Biochemist: How does our starting antibody Fv sit on its target, a bacterial protein containing a NikR nickel-binding C-terminal domain?

Target: MSKRVGFVGIIIEDRKKAAHAVNEILSEHAEIIVARVGLPYRERGCSVITLIVDATTDELGALTGRLGALDGVTVKSGLTKQSPS

Starting design: VH: QVQLVQSGAEVKKPGASVKVSCKASGYTFTDHRMNWVRQATGQGLEWMGWMLPYYSIPGYAQKFQGRVTMTRNTSISTAYMELSSLRSEDTAVYYCARLGPSPRKKNAEDKDVWGQGTTVTVSS VL: QSVLTQPPSVSAAPGQKVTISCSGSSSDDVINAVYWYQQLPGTAPKLLIYSNSKRASGIPDRFSGSKSGTSATLGITGLQTGDEADYYCGTIDLQGIIRRVFGGGTKLTVL

Co-folded model of the target and the binder:
Amino acid sequence: MSKRVGFVGIIIEDRKKAAHAVNEILSEHAEIIVARVGLPYRERGCSVITLIVDATTDELGALTGRLGALDGVTVKSGLTKQSPS
Amino acid sequence: QVQLVQSGAEVKKPGASVKVSCKASGYTFTDHRMNWVRQATGQGLEWMGWMLPYYSIPGYAQKFQGRVTMTRNTSISTAYMELSSLRSEDTAVYYCARLGPSPRKKNAEDKDVWGQGTTVTVSS
Amino acid sequence: QSVLTQPPSVSAAPGQKVTISCSGSSSDDVINAVYWYQQLPGTAPKLLIYSNSKRASGIPDRFSGSKSGTSATLGITGLQTGDEADYYCGTIDLQGIIRRVFGGGTKLTVL
């Protein structure tokens, strides 16, 4: 499987206190992360994180699976299409 | 096995530039970020930046922005770090390193790989 | 701009236990995943611990790592004279472009 450029959107509900767990997971997957931008959005009771990634489908799935297992964390992701992979 | 072999020691005058090479073997060079770390005599480790060999995209530590250039030649699996406008404070051992476990590599990927280091001496 | 603080030196006798601390800056009360490195004189650093507490391949279990809140700890039991080295903690700074951060280092003397 080849690497593809992509993005990950992460929304963390403030009251669930998951931000530390999210950041620890991100640091363990740093090899596929190129950049991170975060926005605490107190008015909506959440924080938003956007990642630029360079990953295989398997690597992205490992990251998003771990993040999505956390209570109060919503994850959406996408990779560019490649043909053939 | 996995190995990073660096170019030999350099002696430079202030104001010059130095370019250190790092040849990788035993793994797919373009699959892993290459880091550069330096260490002045009797001092700690100082991260300088990384480079993504597949794309030739670097990320530099702010301290070195504007003086450092990290490149590679994928056909010979070699990374390069060039530091310009040298001063005596740049005297150090310079390491290339593949840092930290990668989730992509099962079983063997819990190890760093470091080059042997390249001593750069800046003196008048 | 993360800073990792370590004591400059620690010492203990052969066979004893030592711990080495690593803490983040006062403005940041959480450190990310922590790595520990051993540097023997004249050599490149060697990874001991990754992801806070996981030993790298081939590292004996007398080396251990833990993390609690704003600090991390490397523990070494059954000290041997060959453990005399410099020890560094490291972490990942996640602000913007991903960056590596190293602590200032701790010199371990085995007396």
């Amino acid at each position: 499987m080849s690497k593809r450029v992509g993005f990950v959107g992460i929304i963390i509900e403030d009251r669930k206190k998951a931000a530390h767990a999210v950041n620890e997971i991100l640091s363990e997957h740093a090899e596929i992360i190129v950049a991170r931008v975060g926005l605490p959005y107190r008015e909506r009771g959440c924080s938003v994180i956007t990642l630029i990634v360079d990953a295989t489908t398997d690597e992205l799935g490992a990251l998003t699976g771990r993040l999505g297992a956390l209570d109060g964390v919503t994850v959406k992701s996408g990779l560019t299409k490649q043909s053939p992979s | 096995q996995v190995q990073l072999v660096q170019s030999g020691a350099e002696v430079k005058k202030p104001g010059a530039s130095v370019k250190v090479s790092c040849k990788a073997s035993g793994y797919t060079f373009t699959d892993h970020r290459m880091n550069w770390v330096r260490q002045a005599t009797g001092q700690g480790l100082e991260w300088m930046g990384w480079m993504l060999p597949y794309y030739s995209i670097p990320g530099y530590a702010q301290k070195f922005q504007g003086r450092v250039t990290m490149t590679r030649n994928t056909s010979i699996s070699t990374a390069y770090m060039e530091l310009s406008s040298l001063r005596s404070e740049d005297t150090a051992v310079y390491y290339c390193a593949r840092l930290g476990p990668s989730p992509r590599k099962k079983n063997a990927e819990d190890k760093d790989v470091w080059g042997q280091g390249t001593t750069v001496t800046v003196s008048s | 701009q993360s800073v990792l603080t370590q004591p400059p030196s620690v010492s203990a006798a052969p066979g004893q236990k030592v711990t080495i601390s690593c803490s983040g800056s006062s403005s940041d009360d959480v450190i990310n995943a922590v790595y520990w490195y051993q540097q023997l004189p004249g050599t490149a650093p060697k990874l001991l611990i990754y992801s806070n507490s996981k030993r790298a391949s081939g590292i004996p279990d007398r080396f251990s790592g833990s993390k609690s809140g704003t600090s991390a700890t490397l523990g070494i039991t059954g000290l041997q004279t060959g453990d005399e080295a410099d020890y560094y903690c490291g972490t990942i700074d996640l602000q913007g472009i991903i960056r590596r951060v190293f602590g200032g280092g701790t010199k371990l003397t085995v007396l």

Structural biologist: All structures and outcomes here are computed predictions, untested by experiment. Numbering is sequential along each chain, and residues not marked heavy or light are the target's. The light chain covers the helix from H20 to E31, while light G96 and light I98 pair backbones with strand residues R36 and V34. Heavy R33 hydrogen-bonds to E31 and I33, where helix gives way to strand.

Biochemist: Characterise the outcome of heavy D31->Q + heavy S102->F + light L94->S.

Structural biologist: Predicted binding is impaired. The glutamine engages K3 and the phenylalanine meets E31, but serine trades the leucine's packing against N23, L26 and S27 for R36. Other helix contacts disappear too, which may outweigh the gains.

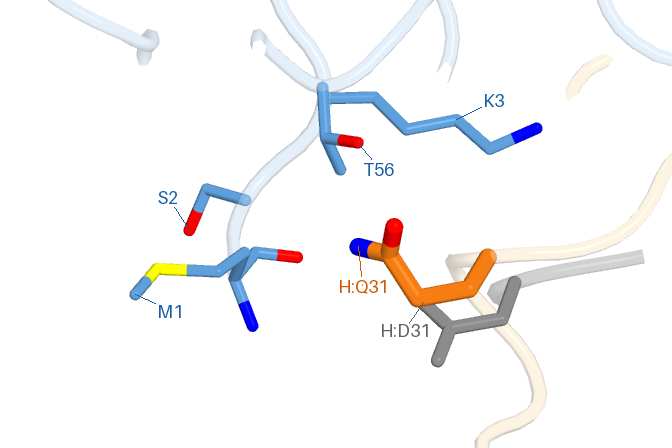
Heavy D31->Q near M1, S2 and K3, with the old side chain gray, the new orange and target residues blue. In every panel, a dashed line is a polar contact in that particular model; the description keeps to bonds found in a majority of the models.

Biochemist: Claim: heavy R33->Y + heavy L52->D + light V30->M beats the current lead. Agree or disagree?

Structural biologist: Disagree; it is predicted to bind far worse. No reliable pose emerges, so the new contacts are unknown. Losing the arginine's hydrogen bonding, or bringing aspartate near D54, could contribute.

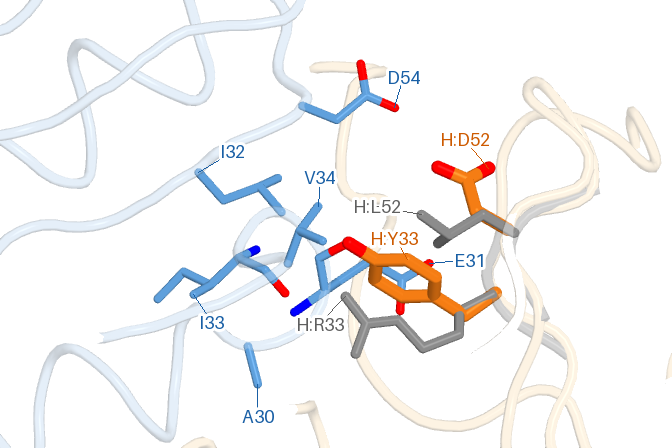
Heavy R33->Y + heavy L52->D, overlaid on the earlier pose beside E31, I33, V34 and D54.

Biochemist: Would heavy R104->L + heavy D112->G + light I92->V make the binder better?

Structural biologist: Probably, yes; the prediction improves, making this the current lead. Leucine gives up a salt bridge to E59 but rests against D58 and E59, possibly relieving repulsion from K3. Valine still meets S27 and A30, and heavy position 112 has no steady contact either way. Light R100 gains a salt bridge to E31.

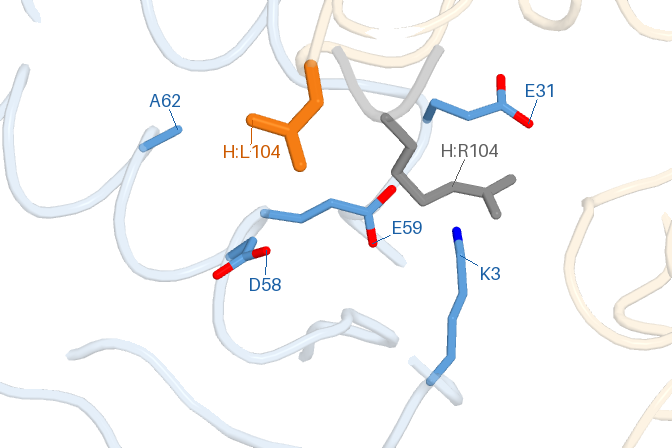
Heavy R104->L with K3, D58 and E59.

Biochemist: Assess whether heavy Y55->S + heavy I57->F + light A56->L damages binding.

Structural biologist: It doesn't; modelled binding improves, and all three carry forward. Serine loses the tyrosine's contact with V5, but phenylalanine reaches V34, which isoleucine does not, and heavy L52 settles against D54. Covering the hydrophobic V34 plausibly helps. Light position 56 stays out of contact.

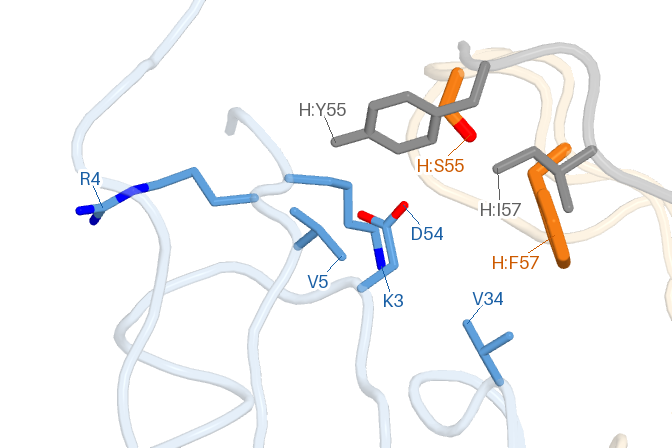
Heavy Y55->S + heavy I57->F with V5, V34 and D54.

Biochemist: Does heavy T30->Q + heavy R33->V + light A33->T favour binding or disfavour it?

Structural biologist: The prediction disfavours it. Valine touches E31 but cannot replace the arginine's hydrogen bonds to the backbone of A30, E31 and I33, the likeliest cost. Heavy position 30 still only grazes K3, while light T33 adds a backbone hydrogen bond to E24.

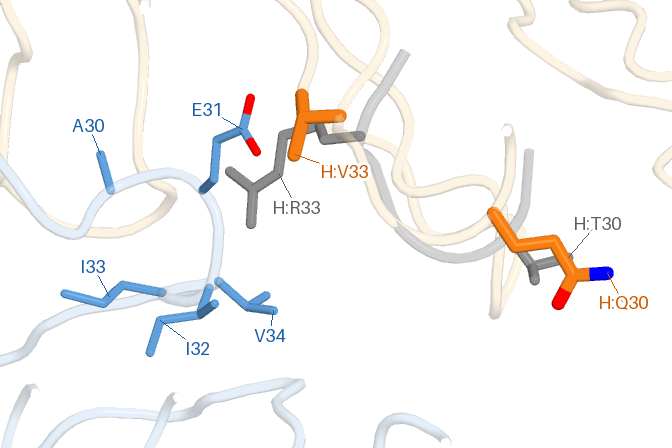
Heavy R33->V + heavy T30->Q with A30, E31 and I33.

Biochemist: Where does heavy F57->R + light Y35->Q + light L94->H stand against the current lead?

Structural biologist: Far behind in predicted binding, with no dependable pose. Polar groups replace the phenylalanine on V34 and the leucine on the helix, perhaps disrupting both patches. The replaced tyrosine only brushes S27.

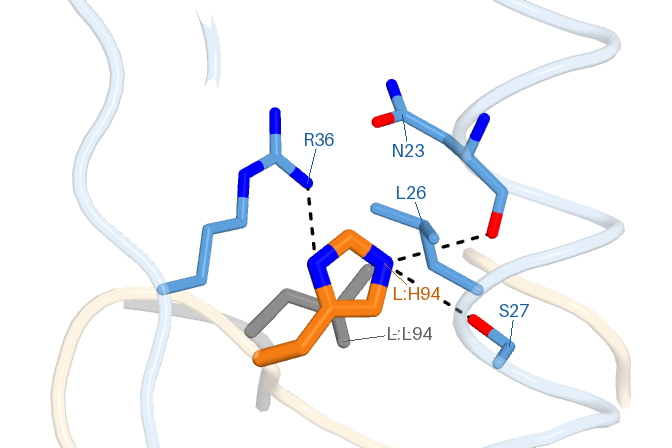
Light L94->H with N23, L26, S27 and R36.

Biochemist: What is the outcome of heavy R33->N + heavy G100->Y + light G96->Y?

Structural biologist: Computed binding is greatly impaired. Asparagine hydrogen-bonds to E31 but no longer to A30 or I33. The tyrosines add packing on E31 and V37, so I suspect the arginine's reach matters more than extra surface, though replacing glycines may also strain the loops.

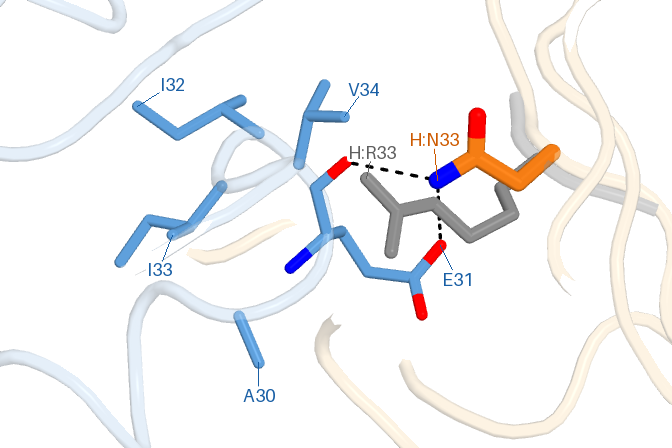
Heavy R33->N with A30, E31 and I33.

Biochemist: Suppose I claim heavy D31->Y + light A33->N + light I98->V binds better. Do you agree?

Structural biologist: No; it is predicted about equal, so the current lead stays. Valine preserves packing on I33 and V34 and the backbone pairing, suggesting that either branched side chain serves. Asparagine still engages S27, while tyrosine loses a hydrogen bond to K3.

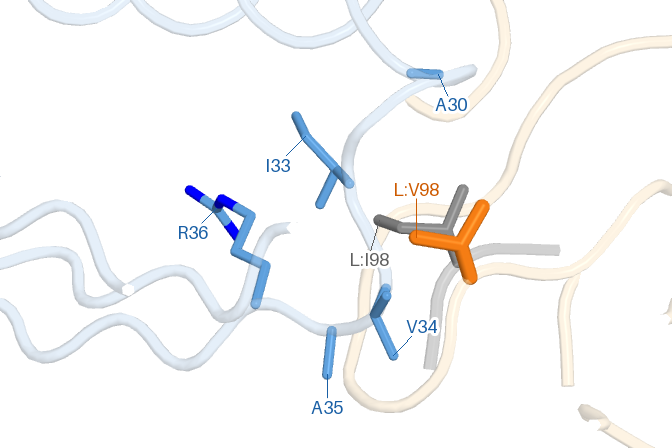
Light I98->V with I33 and V34.

Biochemist: Would heavy Y54->S + light N32->E + light G96->N improve the binder?

Structural biologist: Probably not; it looks far worse in the prediction. Serine exchanges packing on K3 and P84 for a hydrogen bond to D54, and asparagine keeps the R36 pairing. Glutamate bonds to H20 but lies against E24, whose salt bridge to light K67 disappears. Acid beside acid may be the trouble.

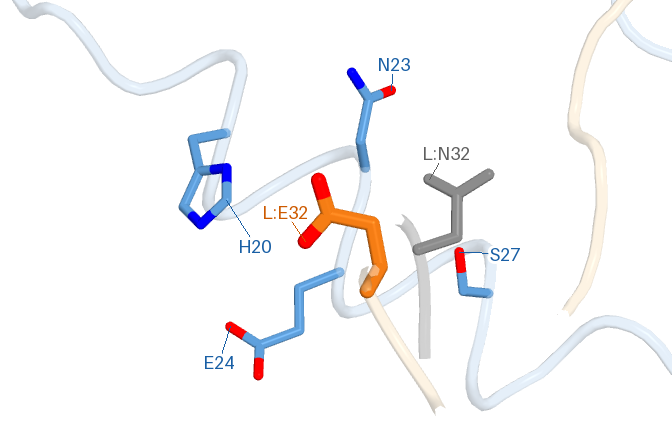
Light N32->E with H20, N23 and E24.

Biochemist: Assess whether heavy W50->Y + heavy L104->D + light G96->K harms binding.

Structural biologist: It does; predicted binding suffers. Tyrosine only skims V34, where tryptophan packs, and light I98 loses both packing and backbone pairing there. Uncovering V34 seems a likely cause. Lysine retains the R36 backbone bond, and aspartate finds no steady partner.

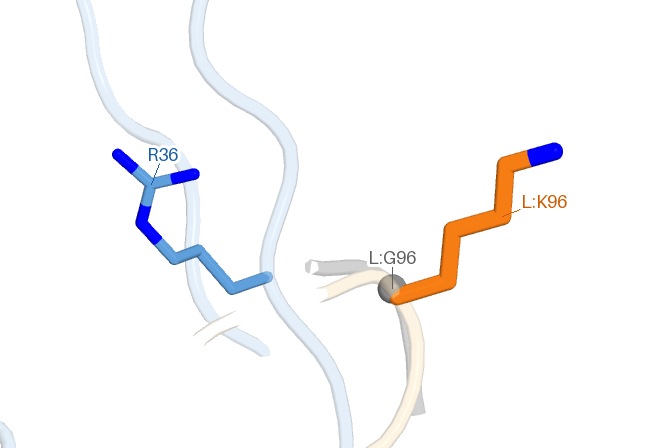
Light G96->K with R36.

Biochemist: Is light V30->E + light S51->T + light L94->Q favourable or unfavourable?

Structural biologist: Strongly unfavourable, as modelled. Glutamate hydrogen-bonds to H20 but brings negative charge near E24. Glutamine keeps L26 and meets R36 while letting go of N23 and S27; threonine still touches E28. Repulsion and poorer helix packing could both contribute.

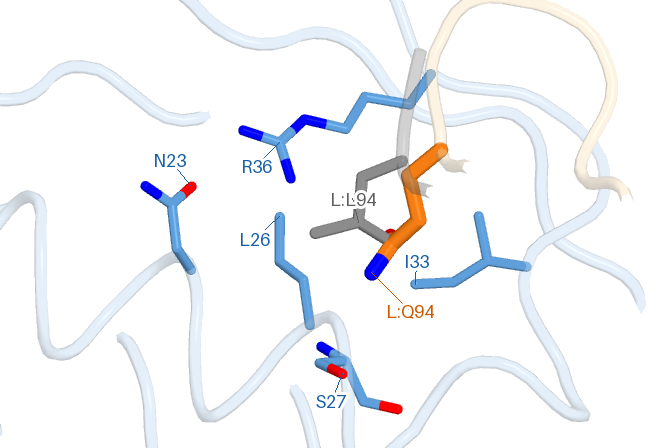
Light L94->Q with N23, L26, S27 and R36.

Biochemist: Where does heavy S55->G + heavy L104->G + light S51->G stand?

Structural biologist: Level in predicted binding, so the current lead is kept. Both replaced heavy side chains make only glancing contact in that lead, which may explain the tolerance. Light G51 largely releases E28, but light K54 gains a salt bridge to it, possibly compensating.

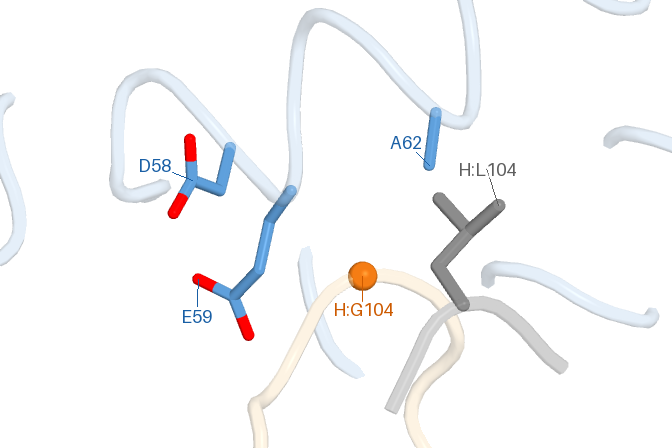
Heavy L104->G near D58, E59 and A62, with the old binder overlaid on the new pose.

Biochemist: Characterise heavy S56->G + light A33->L + light V34->I.

Structural biologist: Predicted binding improves, and this variant becomes the current lead. Leucine loses the alanine's backbone hydrogen bond to S27 but lies across both S27 and E28. That broader packing may help, although some peripheral contacts vanish. The other substitutions make no steady contact and could act through loop shape.

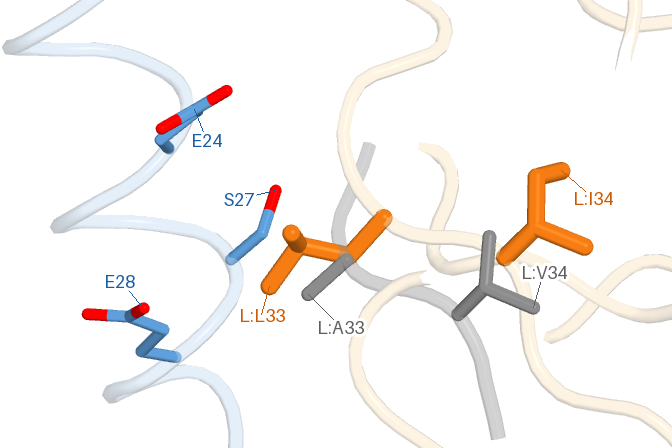
Light A33->L + light V34->I with E24, S27 and E28.

Biochemist: Claim: heavy Y54->R + heavy L104->Y + light Q95->T is a better binder. Agree?

Structural biologist: Disagree; it is expected to bind worse. Arginine keeps S2 and K3, threonine still grazes R36, and the new tyrosine meets H29 and R66 instead of A62. These contacts don't clearly explain the decline.

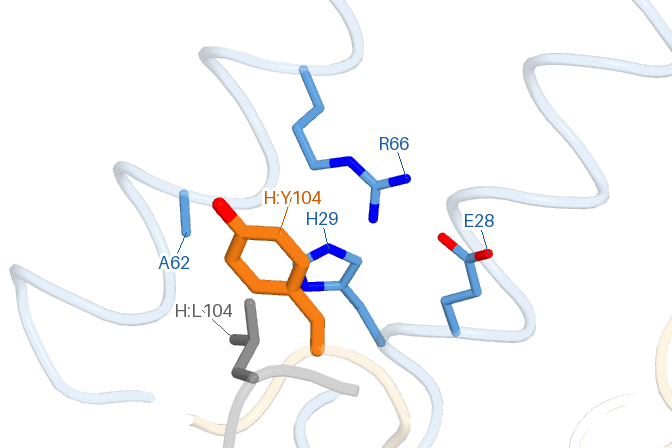
Heavy L104->Y with H29, A62 and R66.

Biochemist: Would heavy L52->R + heavy S55->T + light N32->Y help?

Structural biologist: Probably not; computed binding is far worse. Arginine adds hydrogen bonds to the E31 and D54 backbones, tyrosine adds contact with H20, and threonine changes little. However, heavy W50 comes off V34 as the arginine moves onto it, and a charged group may suit that hydrophobic spot poorly.

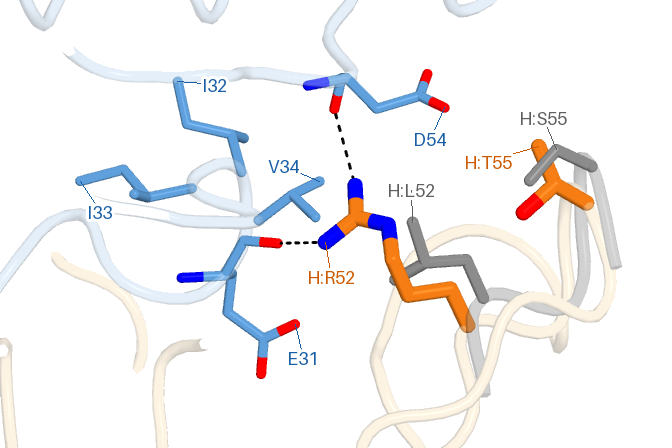
Heavy L52->R + heavy S55->T with E31, V34 and D54.

Biochemist: Does heavy P103->N + light L33->W + light V92->I damage binding?

Structural biologist: It does, in the prediction. Asparagine replaces the proline's packing on E28 with a backbone hydrogen bond, while both light positions keep their partners. Heavy W50 again leaves V34. Added bulk or a looser loop might shift the fit, but neither is isolated.

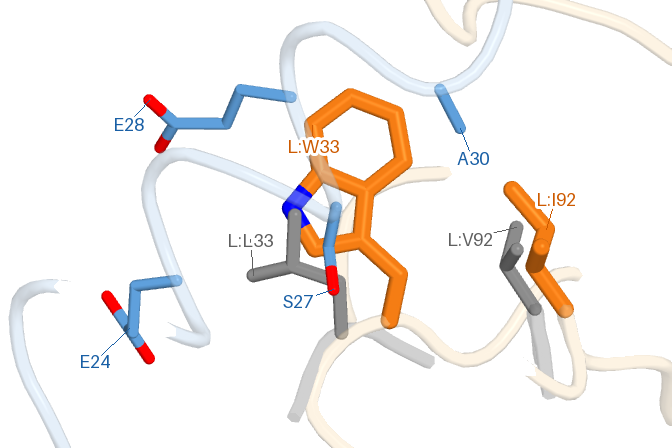
Light L33->W + light V92->I with S27, E28 and A30.

Biochemist: Which design is best overall?

Structural biologist: The one combining heavy Y55->S + S56->G + I57->F + R104->L + D112->G with light A33->L + V34->I + A56->L + I92->V. It is predicted to bind far better than the start, with a confidently modelled interface.

Final design: VH: QVQLVQSGAEVKKPGASVKVSCKASGYTFTDHRMNWVRQATGQGLEWMGWMLPYSGFPGYAQKFQGRVTMTRNTSISTAYMELSSLRSEDTAVYYCARLGPSPLKKNAEDKGVWGQGTTVTVSS VL: QSVLTQPPSVSAAPGQKVTISCSGSSSDDVINLIYWYQQLPGTAPKLLIYSNSKRLSGIPDRFSGSKSGTSATLGITGLQTGDEADYYCGTVDLQGIIRRVFGGGTKLTVL

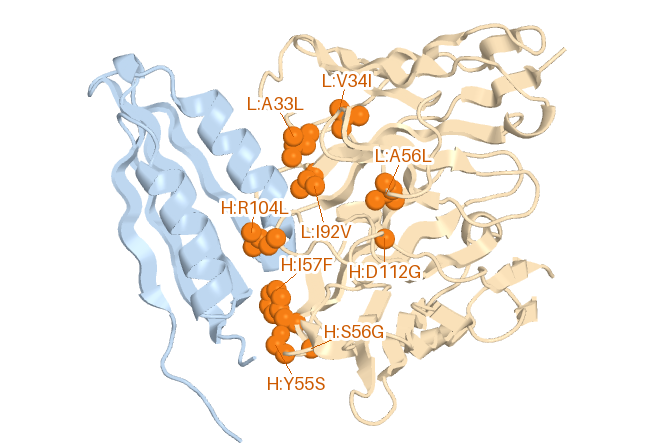
The final complex, with the target pale blue, the binder pale orange and side chains differing from the start as orange spheres.

Biochemist: What does this target want from a binder?

Structural biologist: Substitutions come in groups, so individual preferences are inferences. The predictions favour arginine at heavy 33 to reach the backbone around E31 and I33, aromatics at heavy 50 and 57 over V34, and leucine at heavy 52. Along the helix they favour moderate hydrophobic side chains: light L33, light V92 and light L94. On the strand they favour backbone pairing through light G96 and an isoleucine or valine at light 98. Heavy 104 suits leucine and appears to tolerate glycine.

They argue against acids at light 30 or 32 near E24, polar replacements for light L94, charge at heavy 52, and uncovering V34. Extra hydrogen bonds alone are no assurance of better predicted binding.